Designing a minibinder for a YbjN domain-containing protein

Our target is a YbjN domain-containing protein from Enterobacterales, possibly one domain of it.

Target sequence: MAINSFNYENITKEEIKKILESAFMVFGVDDDGDIYLKDSPRVYIQLSESKKRLTFFCLFNATEIEMQEKTSLVNEINIKNYFPKVMVMSSGNIRFDYDLEITTEITTLYFVTNLRNFSKKVVSIVANPEYSTLFA

Starting minibinder sequence: SARERIEKRLDKIKKEYPGKDYKVRIVQAHDKDGNEYYHLVFYFIKDDDDDDDDDDYELAETFQVYENN

Here is the predicted structure of the unmutated complex.
């Protein structure tokens, strides 16, 4: 049912949903039409307007520590982990982010593998007691 | 309640993985707009025979809990 590979010229949100279904991943669609994974952290999957990039992201509540303390902890996470990108948002909360370029063709296996690895890595970081002062 | 659901799920994990060390980690997450908050509950298990690495916990289950559901 789902395609074996894709690039920006032929990928759509509907095809992404088919890929997730064939990988037995449980997902939802919010009121804006954005796709997100269930049974894990809520991982959003966004296709850029040009369709040349897929972004995976998660959002977590930060504790009430000072902004500079948050940014120091986030920098430490980024130093110790080569992916995903972690940042303090203007709201004071935490975003995890990972981008896939799809200007050249990628396999559906590569897409699904990177999505699962992102989710697992986010869990490992958030659950690490060294960072308990950052995550609420 | 959310507490009761978390505890019930832990009891199930203890039956499925008897004789392990269990760890529960709870964090607060939200949707992309910040309109809906939920607790994300991680259930970890560990064998006692690996003494040289504290990060050998295995994730057994992740469970999303909304406060008023």

The site on the target includes a strand carrying Leu59 and Phe60, followed by Asn61, and a nonpolar helical patch of Val123, Val126 and Ala127. It also takes in a loop from Asp39 to Arg42 and an acidic cluster of Asp30, Asp32 and Asp34. The binder meets it with three strands and their loops, the first strand pairing backbone to backbone with the target.

All structures and outcomes here are computed, not measured in a laboratory. Each mutant makes replacements in the running best, which begins as the starting binder and changes only when a mutant outperforms it.

How do Tyr38 to Lys and Thr62 to Ile change binding? Prediction: They leave it about as it is. The binder's second strand gives up the tyrosine's hydrogen bond and packing with target Arg42, while Ile62, on the third strand, reaches target Pro41. The pose shifts, and the losses and gains may cancel.

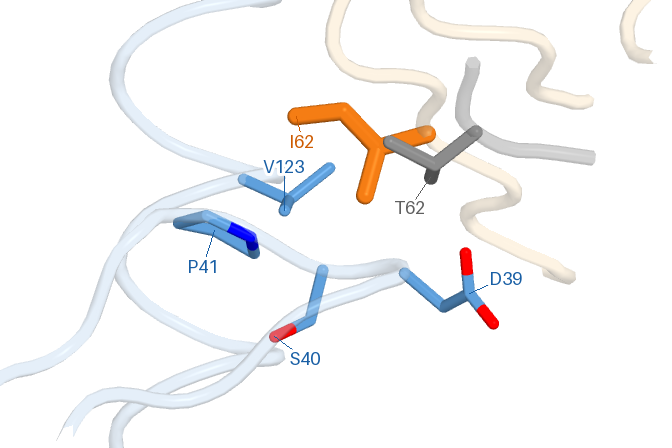
Thr62 to Ile near target Asp39, Ser40 and Pro41, with the old side chain gray, the new one orange and target residues blue. The close-ups each come from a single predicted structure, whose polar contacts are dashed; some don't hold up in repeat predictions, and the text doesn't count them.

Were the binder to carry Ala29 to Asp and Leu59 to Gly, how would it fare? Prediction: Likely far worse than the running best. No reliable bound arrangement emerges. Binder Ala29 rests against target Phe60, a poor neighbor for a charge. The binder's own Leu59 only grazes the target, but glycine could loosen its third strand, so either replacement may be responsible.

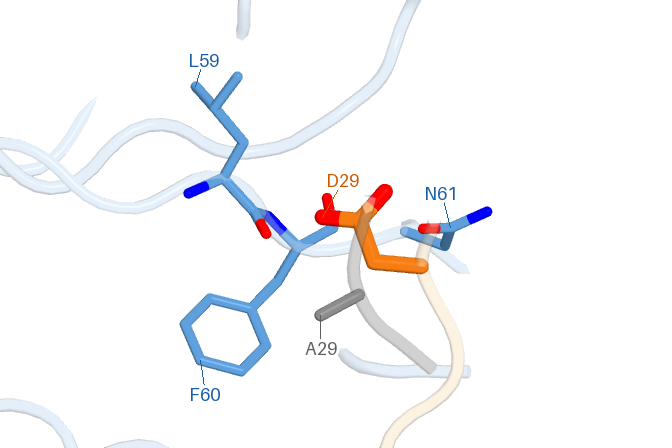
Ala29 to Asp, laid onto the earlier design's pose, near target Leu59, Phe60 and Asn61.

Is binding better after Val27 to Leu and Asp31 to Ile, or not? Prediction: Not better, about unchanged. First-strand position 27 keeps target Val126 and exchanges target Phe60 for Phe135, one nonpolar partner for another. In the following loop, Ile31 leans on target Arg42, with no net benefit from the pair.

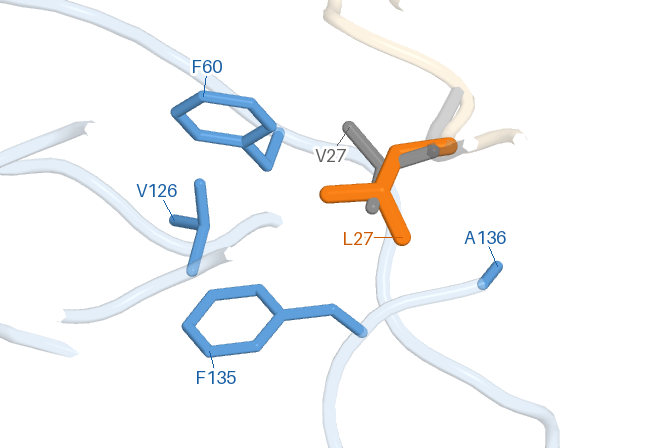
Val27 to Leu among target Phe60, Val126 and Phe135.

A quick check on Arg25 to Phe: gain, loss, or wash? Prediction: A wash. This first-strand arginine hydrogen-bonds to the backbone of target Val126 and touches target Ser132. Phenylalanine lies against target Ala127 instead, apparently a fair trade.

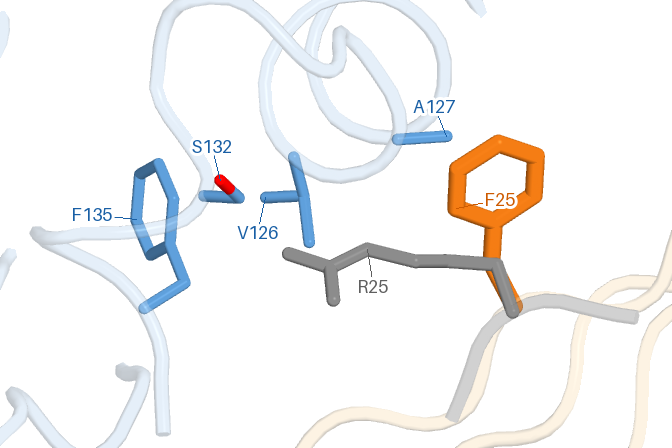
Arg25 to Phe beside target Val126, Ala127 and Ser132.

Would a mutant with Leu40 to Ile and Thr62 to Ser be preferred over the running best? Prediction: No, neither binds clearly better. Second-strand position 40 loses its hold on target Pro41 and Phe60, while Ser62 meets target Val123. New hydrogen bonds from binder Glu36 and Tyr37 may help compensate.

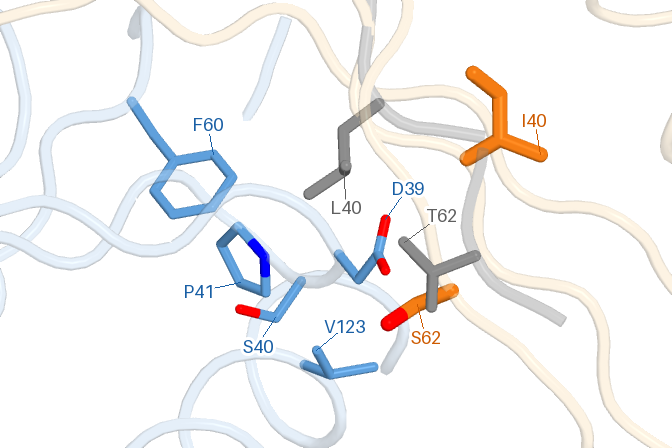
Thr62 to Ser and Leu40 to Ile near target Pro41, Phe60 and Val123.

What does Gln28 to Asn do to binding? Prediction: It boosts it. This first-strand residue keeps its backbone pairing with target Asn61 and Ala136, but its side-chain hydrogen bond moves from the former to the backbone of the latter. The shorter amide plausibly fits that partner well. Asn28 is carried forward.

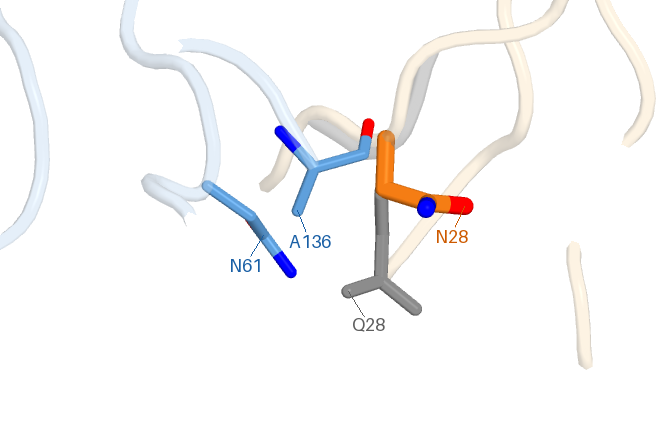
Gln28 to Asn with target Asn61 and Ala136.

Were the binder to carry Tyr66 to Phe, how would it compare? Prediction: Likely worse than the running best. The ring, in a binder loop, still lies against target Arg42, but without its hydroxyl it cannot hydrogen-bond there. Binder Asn28 also loses its new bond, and both losses may matter.

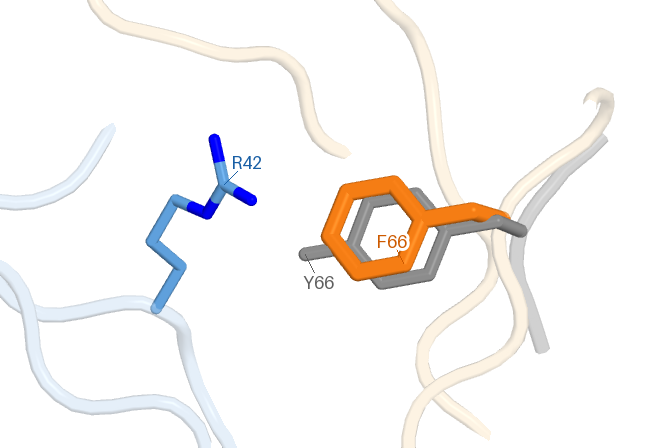
Tyr66 to Phe beside target Arg42.

Is binding better after Lys32 to Gly? Prediction: No, it is far worse. The binder no longer finds a dependable placement. This loop lysine forms salt bridges with target Asp30, Asp32 and Asp34 and lies along target Tyr44 and Phe57. Glycine offers neither charge nor reach, which suggests a lost anchor.

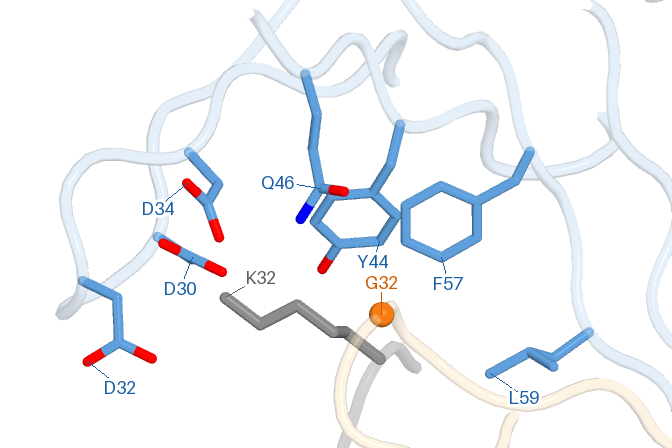
Lys32 to Gly near target Asp30, Asp32, Asp34, Tyr44 and Phe57.

Take His30 to Phe with Gly34 to Pro: gain, loss, or wash? Prediction: A gain. First-strand position 30 keeps its backbone pairing with target Leu59 and trades a hydrogen bond to target Asn93 for broader packing across target Leu59, Phe60, Asn61 and Asn93. Pro34 adds a backbone hydrogen bond to target Asn61 and may stiffen its loop, where binder Asp31 gains a salt bridge to target Arg42. Both replacements are carried forward.

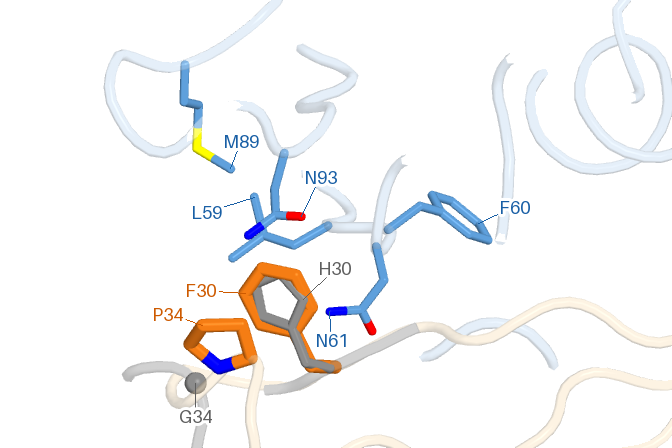
His30 to Phe and Gly34 to Pro near target Leu59, Phe60, Asn61 and Asn93.

Would Phe30 to Trp with Thr62 to Ser be preferred? Prediction: No, the running best binds far better. The mutant has no convincing docked position. Tryptophan may be too bulky for the space by target Phe60, though Thr62, which touches target Ser40, changes too.

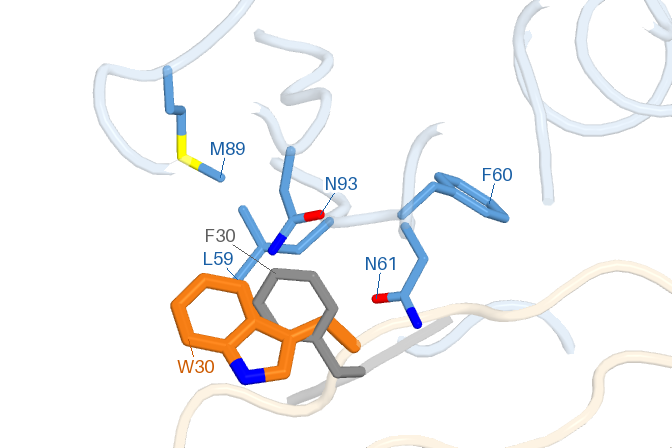
Phe30 to Trp near target Leu59, Phe60 and Met89.

How does Phe30 to Gln alone change binding? Prediction: It erodes it severely. No trustworthy complex forms. A flexible, polar amide probably cannot stand in for a flat ring against target Leu59 and Phe60.

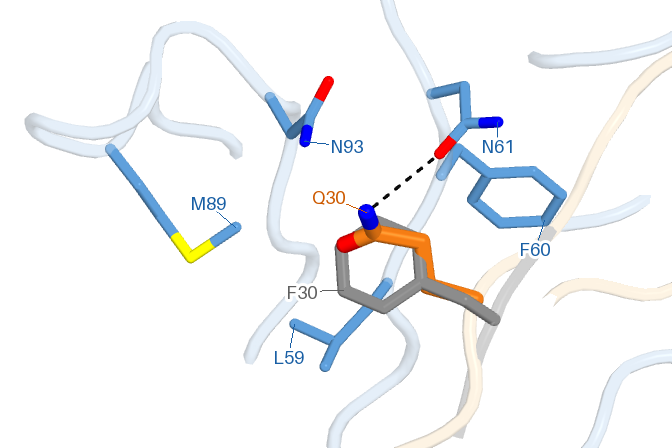
Phe30 to Gln near target Leu59, Phe60 and Asn93.

Were the binder to carry Phe30 to His and Leu40 to Tyr, how would it fare? Prediction: Likely far worse than the running best. Histidine regains the hydrogen bond to target Asn93 but loses target Asn61, as does binder Pro34. Tyr40 touches target Val123 in place of target Phe60. We cannot divide the blame between the replacements.

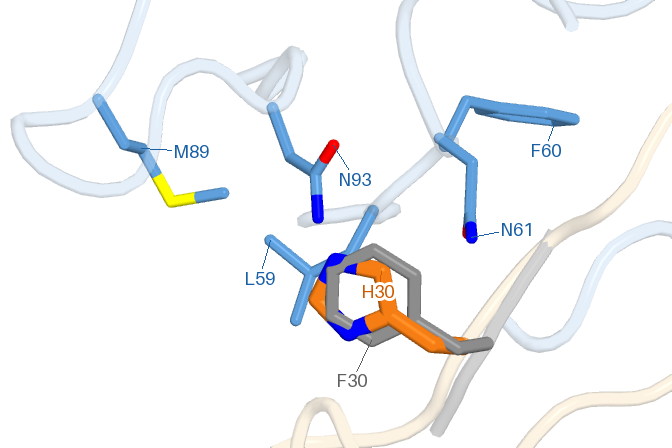
Phe30 to His near target Phe60, Asn61 and Asn93.

Is binding better after Phe30 to Gln and Phe63 to Glu, or not? Prediction: Not better, much worse. The binder's placement becomes uncertain. Third-strand Phe63 only brushes target Ser40, and since Gln30 does comparable damage alone, we learn little about the glutamate.

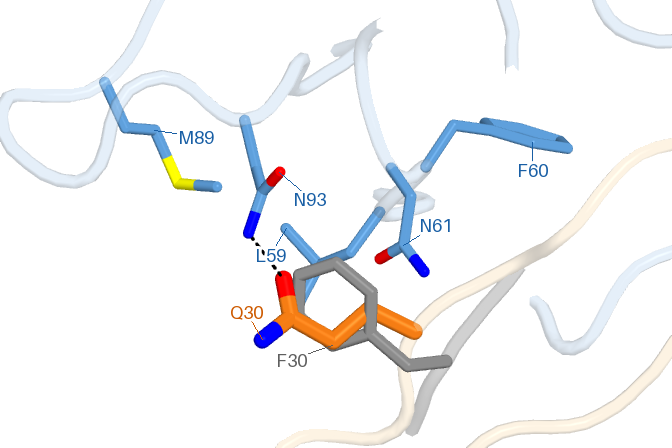
Phe30 to Gln beside target Leu59, Phe60 and Asn61.

Now Tyr37 to Asn with Phe44 to Arg: gain, loss, or wash? Prediction: A large loss. No clear binding mode remains. The binder's loop residue Tyr37 hardly meets the target, whereas second-strand Phe44 covers target Ala127. A charge on that nonpolar patch is a plausible cause, but it is not tested alone.

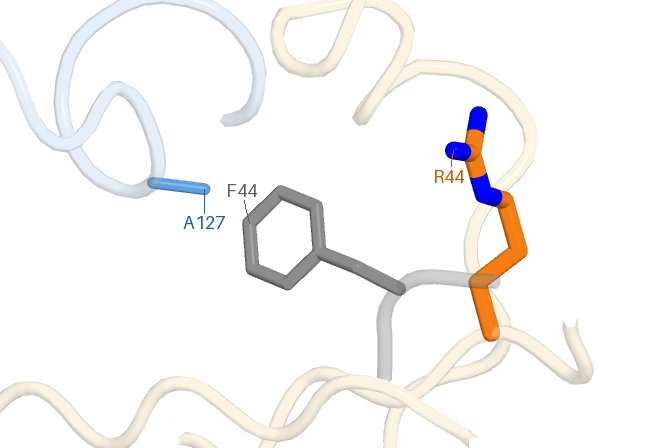
Phe44 to Arg beside target Ala127.

Would Tyr38 to Phe with Phe42 to His be preferred? Prediction: No, the running best binds much better. The mutant cannot be placed with confidence. Position 38 loses the hydroxyl suited to bonding with the backbone of target Arg42, and second-strand position 42 turns polar where it faces target Val123, Val126 and Ala127. Either could contribute.

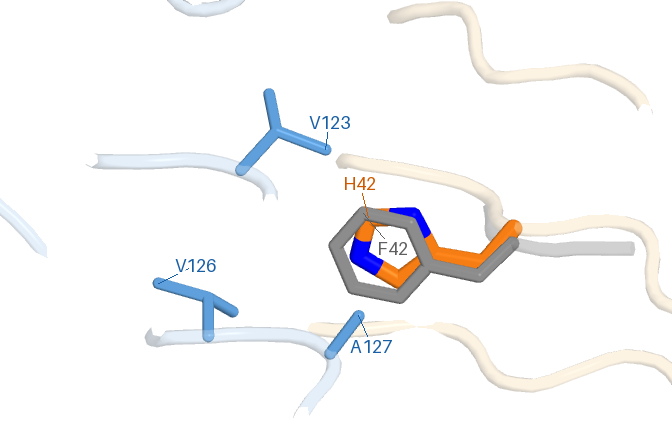
Phe42 to His near target Val123, Val126 and Ala127.

What does Phe30 to Leu do to binding? Prediction: It erodes it sharply. Leucine keeps the backbone pairing and most packing partners, but no longer reaches target Asn61, and binder Asp33 comes close to the like-charged target Asp32. These modest changes hardly explain so large a drop, but nonpolar character alone seems insufficient here.

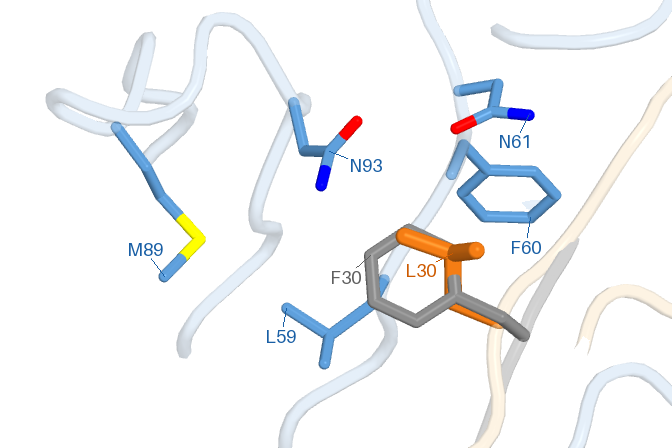
Phe30 to Leu near target Leu59, Phe60, Asn61 and Asn93.

Were the binder to carry Thr62 to Val and Gln64 to Thr, how would it fare? Prediction: Likely better than the running best. Position 64 gives up a hydrogen bond to the backbone of target Asp39 and bonds to target Ser40 through both backbone and side chain. Val62 only skims the target, but both new residues are beta-branched and may favor the third strand's shape. The pair is carried forward.

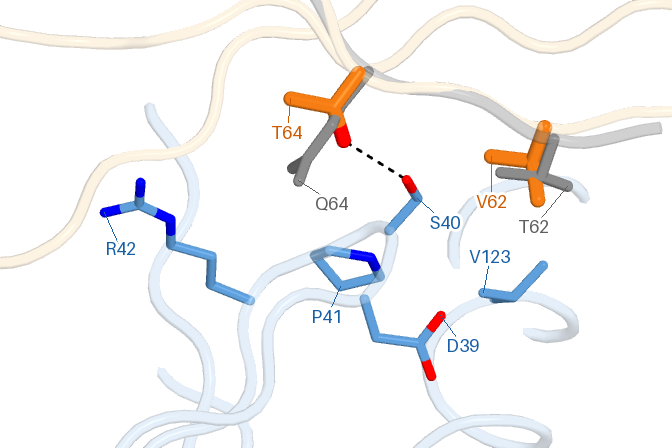
Gln64 to Thr and Thr62 to Val near target Asp39, Ser40 and Val123.

Is binding better after Ala29 to Arg and Leu59 to Gly? Prediction: No, far worse. No credible bound pose appears. Arginine may crowd target Phe60, but both mutants with a charge at position 29 also carry binder Gly59, so a weakened third strand could equally explain them.

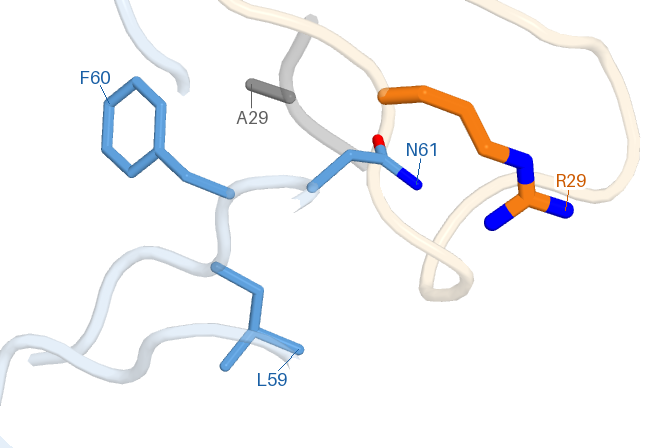
Ala29 to Arg, laid onto the earlier design's pose, near target Leu59, Phe60 and Asn61.

The overall best design combines Gln28 to Asn, His30 to Phe, Gly34 to Pro, Thr62 to Val and Gln64 to Thr. It is predicted to bind far better than the start, with a confidently modelled interface.

Final sequence: SARERIEKRLDKIKKEYPGKDYKVRIVNAFDKDPNEYYHLVFYFIKDDDDDDDDDDYELAEVFTVYENN

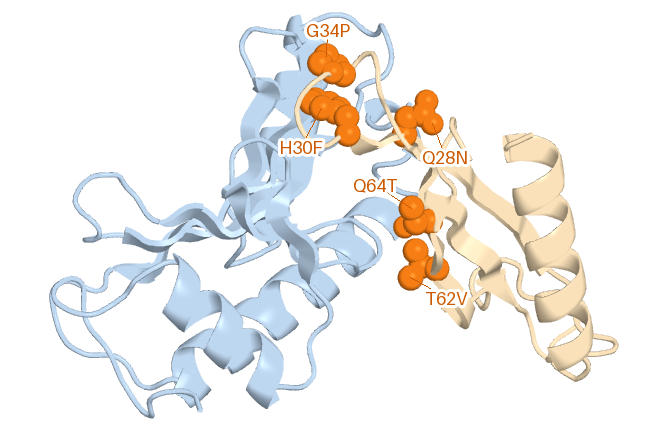
The final complex, with the target pale blue, the binder pale orange and side chains that differ from the start as orange spheres.

So what does this target want? The predictions favor a first strand that pairs with target Leu59 and Asn61, carrying a short amide at binder position 28 and phenylalanine at 30. They favor lysine at 32 for the acidic cluster and tyrosine at 66 for target Arg42. Binder Pro34 is favored in company with Phe30, and Val62 together with Thr64. Alanine at 29 and phenylalanines at 42 and 44 cover nonpolar target surface and look worth keeping, though that evidence comes from paired replacements. Binder positions 25, 27, 31, 38 and 40 tolerate some change in the starting design.

The predictions disfavor removing the lysine at 32 or the hydroxyl at 66, and putting leucine or glutamine at 30. Less certainly, they argue against tryptophan or histidine at 30, charged or polar side chains at 29, 42 and 44, and glycine at binder position 59.